Binder swaps against a CheX-like domain protein

The target is a chemotaxis phosphatase CheX-like domain-containing protein.

Target sequence: MATLNETDLKLFVDSIRTYLKVTTRQEPQITSAFLGTEDLEGFEFNGIVTFSGSHNGHVVVSMPARLVREILLLQHETDLRDSNLLDAVGEIANTLAGNARKSLGSELDISVPVKVQGLNGIKARVRKHPYVITLRWNHYEAMVCVDMDRRH

Starting binder sequence: SVERAIEEVKAELRKRDILVIAPPSEDGKKIVALIIRKDKNGKPIRLPAQEFDTEEELLAFLRKLAAQ

Folding the sequences together gives this model.
Amino acid sequence: MATLNETDLKLFVDSIRTYLKVTTRQEPQITSAFLGTEDLEGFEFNGIVTFSGSHNGHVVVSMPARLVREILLLQHETDLRDSNLLDAVGEIANTLAGNARKSLGSELDISVPVKVQGLNGIKARVRKHPYVITLRWNHYEAMVCVDMDRRH
Amino acid sequence: SVERAIEEVKAELRKRDILVIAPPSEDGKKIVALIIRKDKNGKPIRLPAQEFDTEEELLAFLRKLAAQ
């Protein structure tokens, strides 16, 4: 039976919503939440942070190129190469993971972000049925995938 | 209070493996509720976010869900 900590998942919903609202002045619409399956597909740009310590798991931020470019343009960035798009999603995942550590406590360790380009990037890092949050921002879709279990 | 009743129904639904996430709403914005559940065969299903104008409407929705 899938076990979902409501507090943990709500934290990531609030975090991505706040991140986009603050950085772009445009709040996203959260469109769904569900348990992912093995056929889950993400978007082209993926940032992944692994949790250890008090919790095990990871968070994935998955975004299409056009969304990441729009975020960068609103931040007055002129470098829109794929490598900088990857850096951007990595930084977003790091921000979500940092917010989780702030809320869940200093015994939560977070990795440096791993950046993966490709529509199957989620499959390379997601080993079980993650909790998936989908959102729409400025007509683009994105997702945040969370797999996190408390250790003690 | 309406808030307490919502939490009680969420706890009841949780016993049935139905998870409800309702992030706090801002003034002038709709209340969003995210329902995570499986079908009768245990398969995860995708449900769109539910939107409500008031906490009372959310509570009524959750009570109907719990009555199923």
């Amino acid at each position: 039976m899938a076990t979902l900590n409501e507090t943990d998942l709500k934290l990531f919903v609030d975090s991505i919503r706040t991140y986009l609202k603050v950085t772009t002045r445009q709040e996203p619409q959260i469109t769904s939440a569900f348990l992912g399956t093995e056929d889950l597909e993400g978007f082209e740009f993926n940032g992944i942070v692994t949790f250890s310590g008090s919790h095990n798991g990871h968070v994935v931020v998955s975004m299409p190129a056009r969304l990441v470019r729009e975020i960068l343009l609103l931040q007055h960035e002129t470098d829109l190469r794929d490598s900088n798009l990857l850096d951007a999603v990595g930084e977003i995942a790091n921000t979500l993971a940092g917010n989780a550590r702030k809320s869940l406590g200093s015994e939560l360790d977070i990795s440096v972000p791993v950046k993966v380009q490709g529509l199957n990037g989620i499959k390379a890092r997601v080993r079980k049925h993650p909790y998936v949050i989908t959102l729409r921002w400025n007509h683009y879709e994105a997702m945040v995938c969370v797999d996190m279990d408390r250790r003690h | 209070s309406v808030e307490r009743a919502i939490e009680e129904v969420k706890a009841e639904l949780r016993k049935r493996d139905i998870l409800v996430i309702a992030p706090p709403s801002e003034d002038g914005k709709k209340i969003v509720a995210l329902i995570i559940r499986k079908d009768k065969n245990g398969k995860p299903i995708r449900l769109p976010a539910q939107e409500f104008d008031t906490e009372e409407e959310l509570l009524a929705f959750l009570r109907k869900l719990a009555a199923q």

All structures and outcomes below are computed predictions, so experiments could tell a different story.

1. What happens when K10V and R14I replace two basic residues in the binder's first helix? The calculation strongly disfavors this mutant, and the starting design remains the running best. Binder K10 forms a salt bridge with target E6, while binder R14 grazes target T3, L4 and N5. With both made hydrophobic, the binder can no longer be placed reliably on the target. Losing positive charge near target E6 is a plausible cause, though the effects of the two swaps cannot be separated.

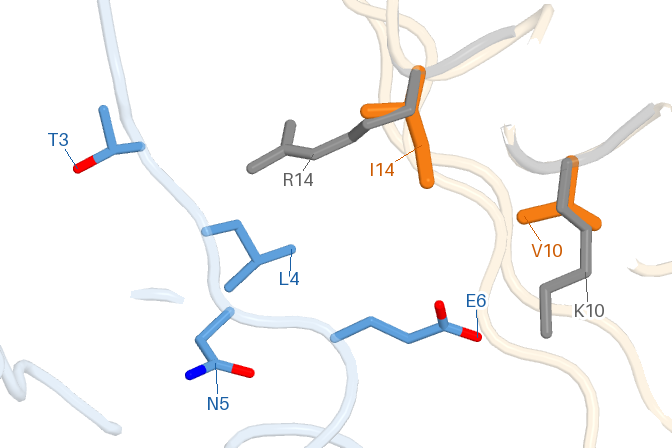
K10V and R14I are overlaid on the earlier pose near target T3, L4, N5 and E6, with old side chains gray, new ones orange and target residues blue. Only one of the repeated predictions is pictured each time, with dashes for its possible hydrogen bonds; the description keeps to bonds found in a majority of the models.

2. How does the binder fare with A22P in its first strand and E26Y in a loop? The calculation has no real preference, so neither swap is kept. Neither original residue holds a steady contact, whereas P22 meets target K10 and Y26 lies against target R17 and E27. Binder P24 also reaches target R17. Meanwhile, target E6 trades its salt bridge from binder K10 to binder R14 and parts from binder E7 and L19. These gains and losses may simply cancel.

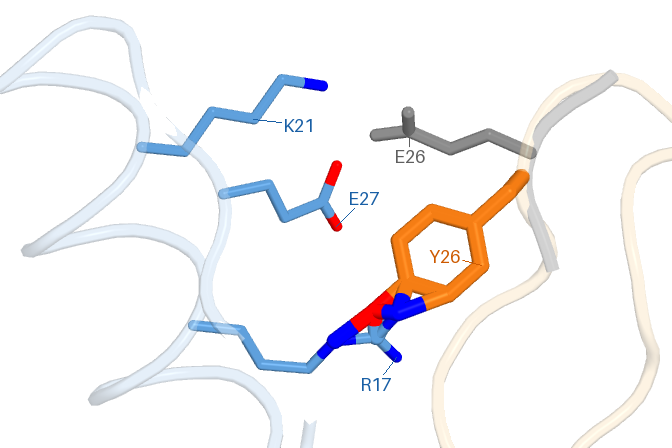
E26Y is shown with target R17, K21 and E27.

3. What does L34Q do in the binder's second strand? It is heavily disfavored by the calculation and is dropped. Binder L34 rests against target I30, S32 and A33, along a strand, and the glutamine mutant has no dependable bound position. Glutamine is close to leucine in size but carries a polar amide, which suggests that this patch is better covered by a nonpolar side chain.

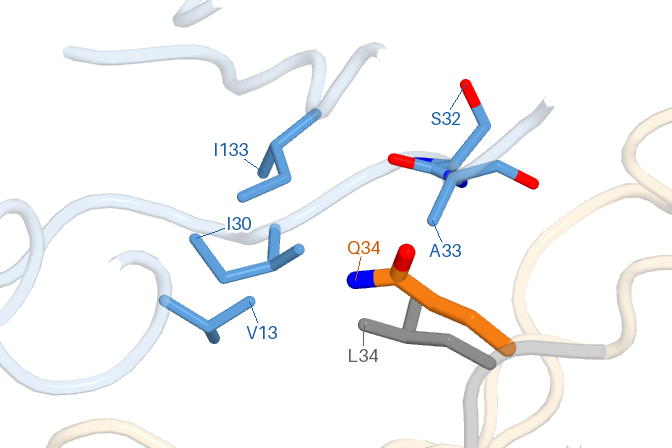
L34Q is overlaid on the earlier pose among target V13, I30, S32, A33 and I133.

4. How does the loop swap A49T compare with the running best? The calculation disfavors it, so alanine stays. Binder A49 touches target T31, and their backbones share a hydrogen bond. Threonine preserves both interactions and adds contact with target I30, so the contacts alone do not explain the result. A larger side chain may be awkward where the two backbones come so close.

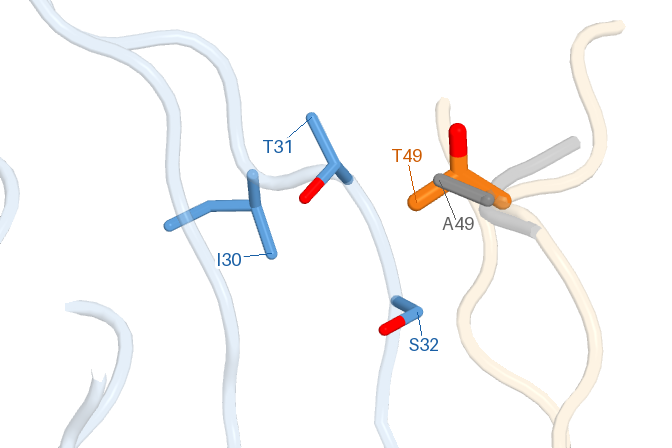
A49T appears beside target I30, T31 and S32.

5. What follows when V20K and P24E put charges into the binder's first strand? This pair is strongly disfavored, and the running best is unchanged. Binder V20 and P24 only brush target E6 and K10, respectively. The new K20 hydrogen-bonds to target T3 and leans on target Y131. The new E24 forms a salt bridge with target R17 but also sits near the negative target D14. Repulsion there, loss of proline's rigidity or partial burial of the lysine could each outweigh the added interactions.

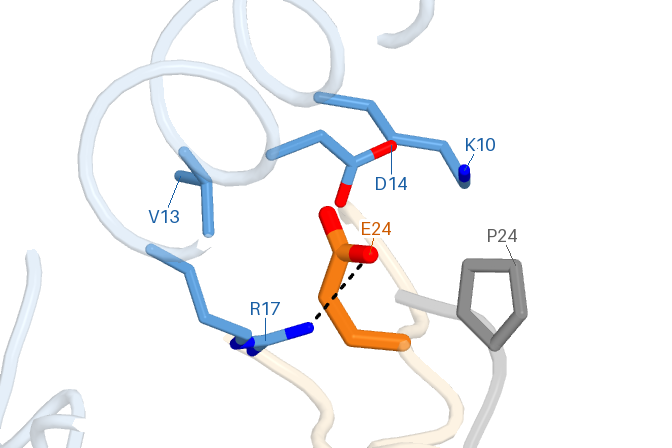
P24E is drawn with target K10, V13, D14 and R17.

6. What comes of combining V20A in the first strand with E26P in the loop? The mutant is favored by the calculation and becomes the running best, carrying both swaps forward. Binder A20, like the valine, hardly reaches target E6, while P26 meets target Q29 where glutamate had no steady partner. Binder P23 and P24 gain contact with target V13 and R17, respectively, and binder R14 takes over from binder K10 in the salt bridge to target E6. Binder L19 leaves target E6, and binder K29 loses its salt bridge to target E27. A stiffer loop may help seat the neighboring strand, but neither swap can be credited alone.

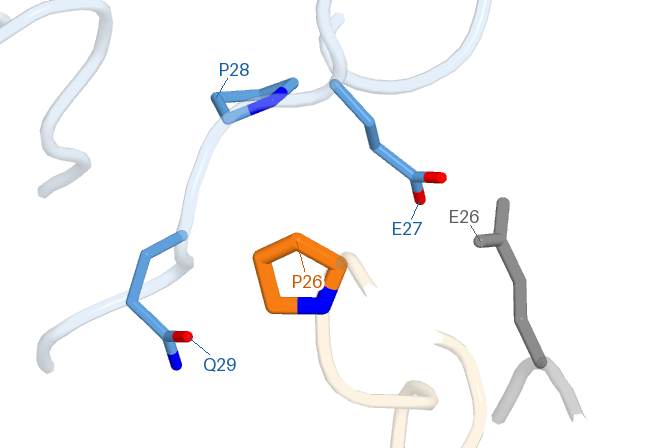
E26P is shown near target E27, P28 and Q29, with the old binder overlaid on the new pose.

7. Where does A22T, in the first strand, leave the design? It is disfavored by the calculation and set aside. Binder A22 has no steady target contact, whereas T22 makes a backbone hydrogen bond to target E6. The salt bridge to E6 reverts from binder R14 to binder K10, binder L19 loses contact with target Y131, and binder P24 trades packing against target R17 for a backbone hydrogen bond. The new bonds may not repay the packing lost in this rearrangement.

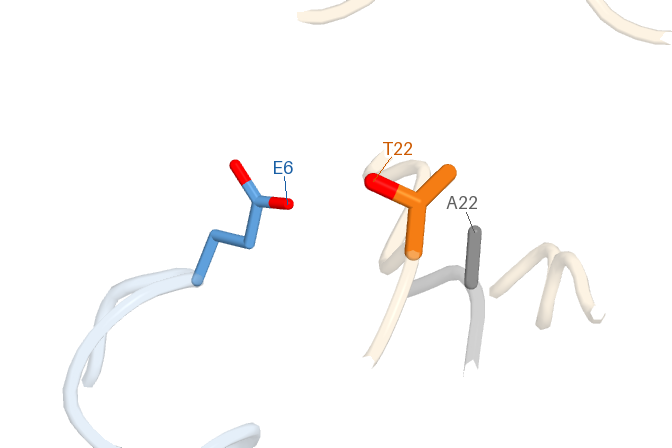
A22T appears next to target E6.

8. What is the effect of P48V in a binder loop? The calculation disfavors it by a wide margin, so proline is retained. Binder P48 only skims target T31, yet the valine mutant yields no trustworthy arrangement of the complex. So light a contact hardly explains this. Proline restricts the backbone, and it may hold neighboring binder A49 in position for its hydrogen bond to target T31.

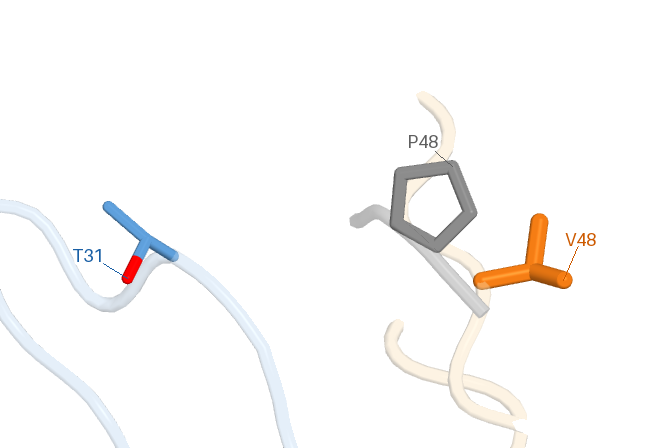
P48V is overlaid on the earlier pose beside target T31.

9. How does P23F in the first strand turn out? The calculation favors it, and F23 joins A20 and P26 in the running best. Phenylalanine touches the same target residues as proline: V13 and R17 on a helix and I30 on a strand. Its larger ring probably fills the space between them more fully, against two hydrophobic side chains and the arginine's hydrocarbon stem. Nearby, binder P24 switches from packing against target R17 to a backbone hydrogen bond with it, and binder P26 leaves target Q29.

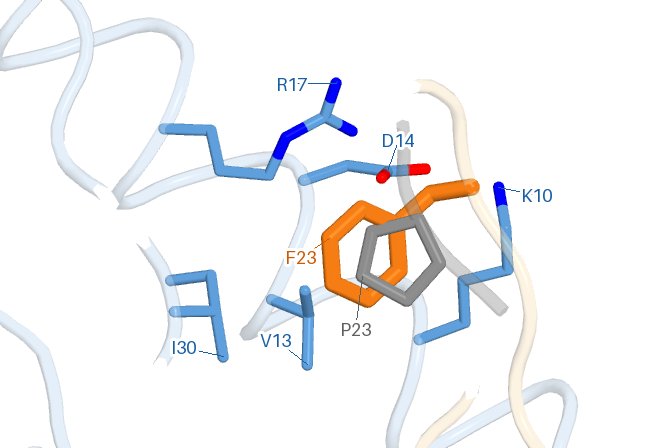
P23F is shown among target K10, V13, D14, R17 and I30.

10. What happens when L34Y places an aromatic ring on the second strand? This mutant is strongly disfavored, and leucine remains. Tyrosine keeps the contacts with target I30, S32 and A33, adds target T31 and hydrogen-bonds to the backbone of target I30. However, binder F23 loses target R17 and I30, and binder R14 gives up its salt bridge with target E6 for hydrogen bonds to target T3 and L4. The bulky ring seems to make its own contacts at the cost of shifting the rest of the binder.

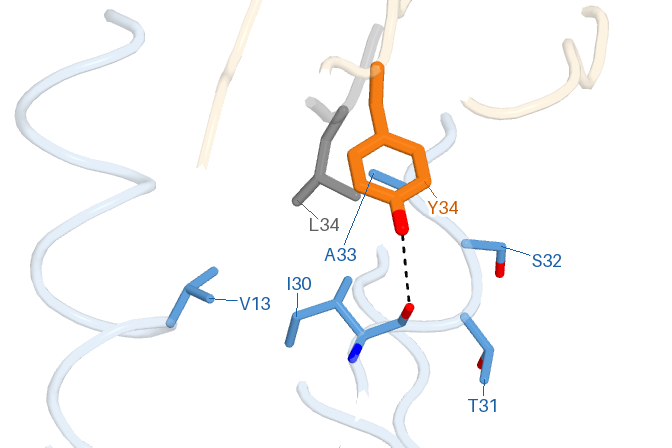
L34Y is drawn with target V13, I30, T31, S32 and A33.

11. How do R14K in the first helix and R46Y in a loop perform together? They are disfavored by the calculation, so both arginines stay. Binder K14 maintains the salt bridge with target E6 and adds contact with target N5. Binder Y46 lies against target F34, as arginine does, and also reaches target S32. Nothing in these contacts accounts for the decline, and either swap could be responsible.

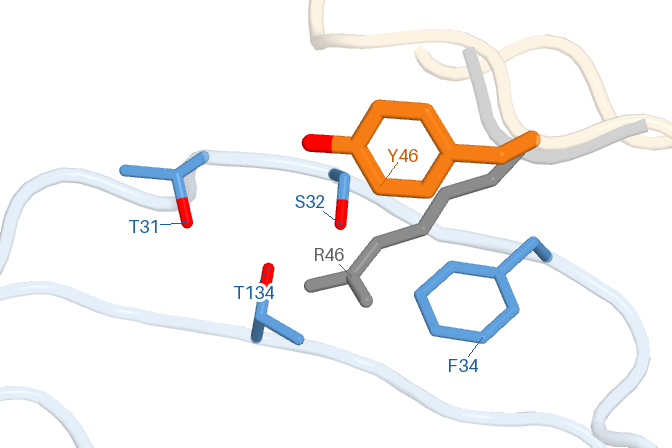
R46Y appears with target T31, S32, F34 and T134.

12. What does the loop swap L47S change? It is neither favored nor disfavored, and the running best keeps leucine. Both side chains make only glancing contact with target S32 and A33. Since a small polar residue can stand in for a larger hydrophobic one, this side chain probably contributes little to the interface.

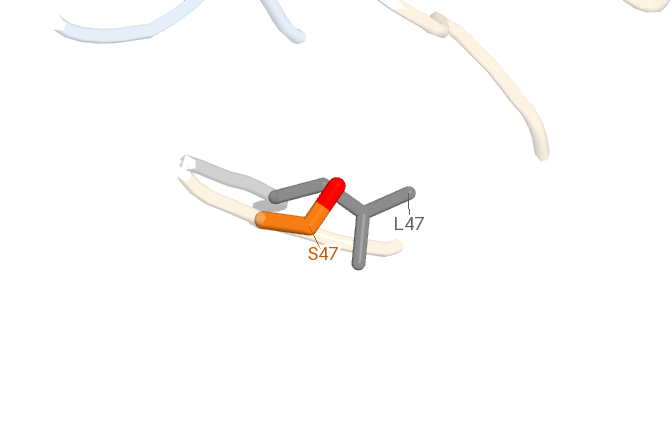
L47S is shown with no target residue close enough to be drawn.

13. What results from two tyrosines, F23Y in the first strand and P44Y in a loop? The calculation heavily disfavors the pair, and neither is adopted. Binder Y23 still meets target V13, R17 and I30, and Y44 still meets target L35, but binder K38 loses its contact with L35. The added hydroxyl at position 23 may be costly to bury, or the ring at position 44 may reshape the loop and displace K38. This mutant cannot distinguish the two possibilities.

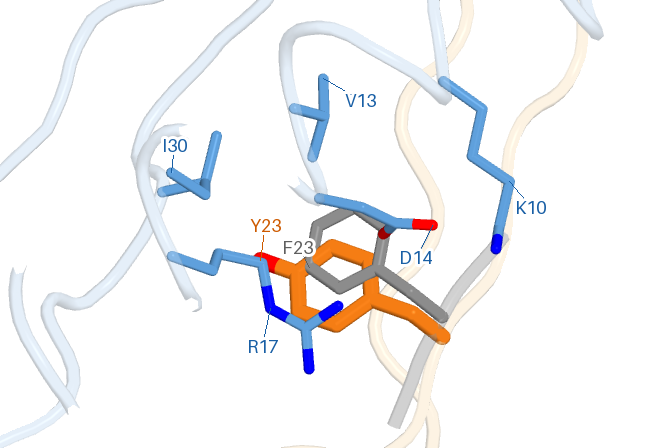
F23Y is drawn among target K10, V13, D14, R17 and I30.

14. How does a long, flexible side chain fare in the loop swap A49M? It is disfavored by the calculation and is not carried forward. Methionine retains alanine's contact and backbone hydrogen bond with target T31 and extends to target Q29, while binder K38 loses touch with target L35. Threonine and methionine differ in shape and polarity, yet both fall behind alanine, which suggests that small size is what suits this position.

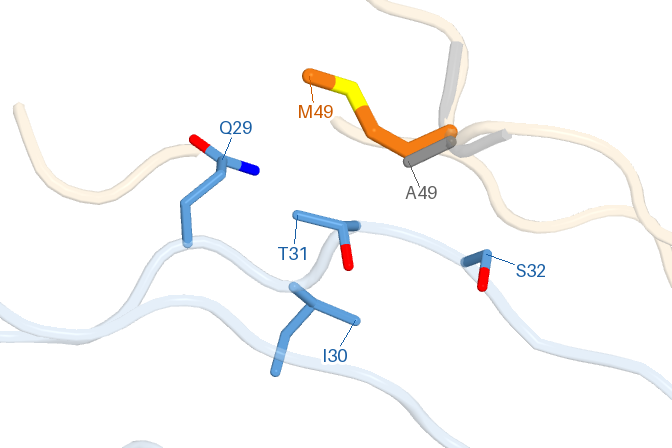
A49M is shown beside target Q29, I30, T31 and S32.

15. What do two lysines do, I36K in the second strand and P44K in the loop? The mutant is strongly disfavored, leaving the running best as it is. Binder I36 nestles against target A33, F34 and Y131, and binder P44 against target L35. With the lysines, no convincing bound position emerges. A likely reason is that this largely nonpolar surface offers little to compensate a charge drawn out of water, although the share of each swap is unknown.

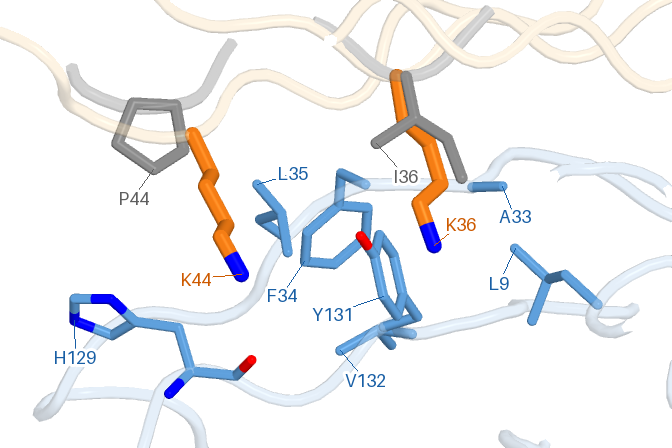
I36K and P44K are overlaid on the earlier pose near target L9, A33, F34, L35 and Y131.

16. And two leucines, I36L in the second strand and R46L in the loop? These are disfavored by a large margin, and both are discarded. Binder L36 keeps target A33, F34 and Y131 and adds target L9, while L46 stays against target F34, so the contacts offer no clear explanation. Isoleucine's branching near the backbone may suit the strand better, or arginine's flat, charged tip may suit the ring of target F34. The latter would also fit the mutant containing R46Y.

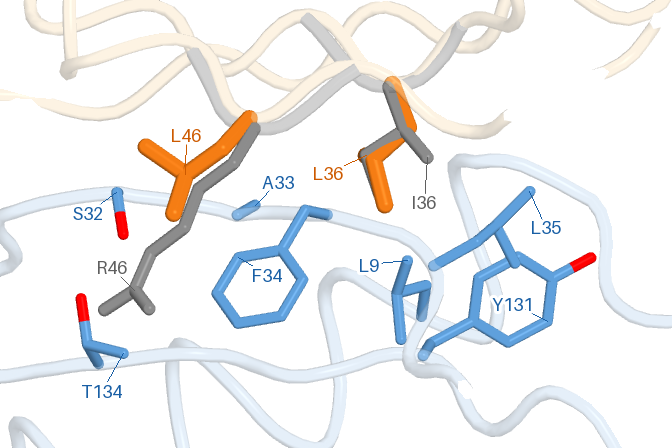
I36L and R46L appear with target L9, S32, A33, F34, L35, Y131 and T134.

17. How does the design respond to I45L in the loop? The calculation rates it about level with the running best, which retains isoleucine. Either residue only grazes target F34. Moving a branch on a side chain at the edge of the interface appears to matter little.

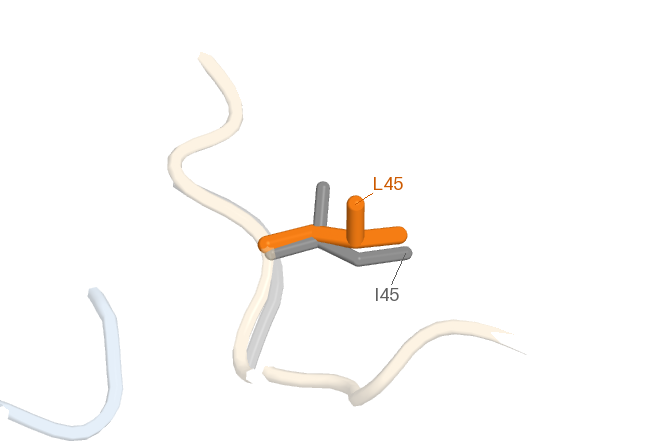
I45L is shown without target residues, as none lies near enough to be drawn.

18. What happens when I36V shortens a side chain in the second strand? The calculation favors neither version, so I36 stays. Valine preserves the contacts with target A33, F34 and Y131 and adds target L35. Elsewhere, binder R14, I21 and P44 gain packing against target E6, V13 and T37, respectively, without a net benefit. Valine is nonpolar and branches near the backbone just as isoleucine does, which may be why it serves about equally well.

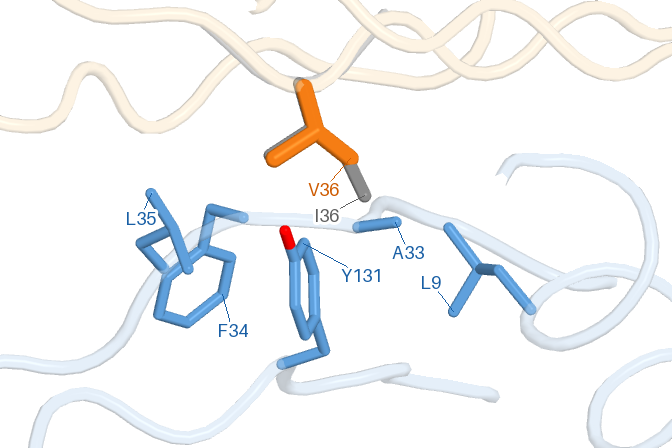
I36V is drawn with target L9, A33, F34, L35 and Y131.

The best design overall is mutant 9, which carries V20A, P23F and E26P. The calculation strongly favors it over the starting binder and predicts its interface with confidence.

Final binder sequence: SVERAIEEVKAELRKRDILAIAFPSPDGKKIVALIIRKDKNGKPIRLPAQEFDTEEELLAFLRKLAAQ

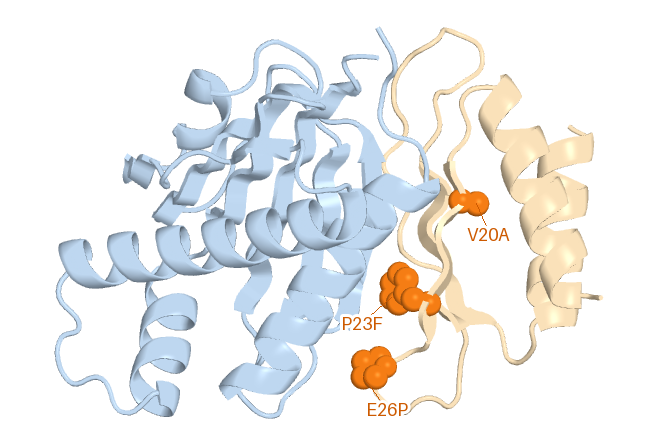
The whole final complex is shown with the target pale blue, the binder pale orange and the side chains changed by V20A, P23F and E26P as orange spheres.

Against this target, the predictions favor a well-fitted nonpolar surface on the binder's strands. Binder I21 lies against target E6, L9 and K10, and binder F23 spans target V13, R17 and I30, where phenylalanine is preferred to proline. Binder L34 covers target I30, S32 and A33 far more favorably than polar glutamine or bulky tyrosine. Binder position 36 accepts isoleucine or valine against target A33, F34 and Y131.

Around this core, the favored designs keep a positive residue within reach of target E6, binder K38 and P44 against target L35, and binder R46 against target F34, though the swaps probing these contacts all come in pairs. They also keep a small alanine at binder position 49, whose backbone pairs with target T31, and a proline just before it. Binder A20 and P26 are favored together, while positions 45 and 47 tolerate the swaps tried.

The predictions argue against enlarging binder position 49, putting threonine at position 22, stripping both positive charges from positions 10 and 14, and adding the charged pairs tried at positions 20 and 24 or 36 and 44. Extra contacts alone are a poor guide to predicted binding, since several disfavored mutants gain them locally while losing others across the interface.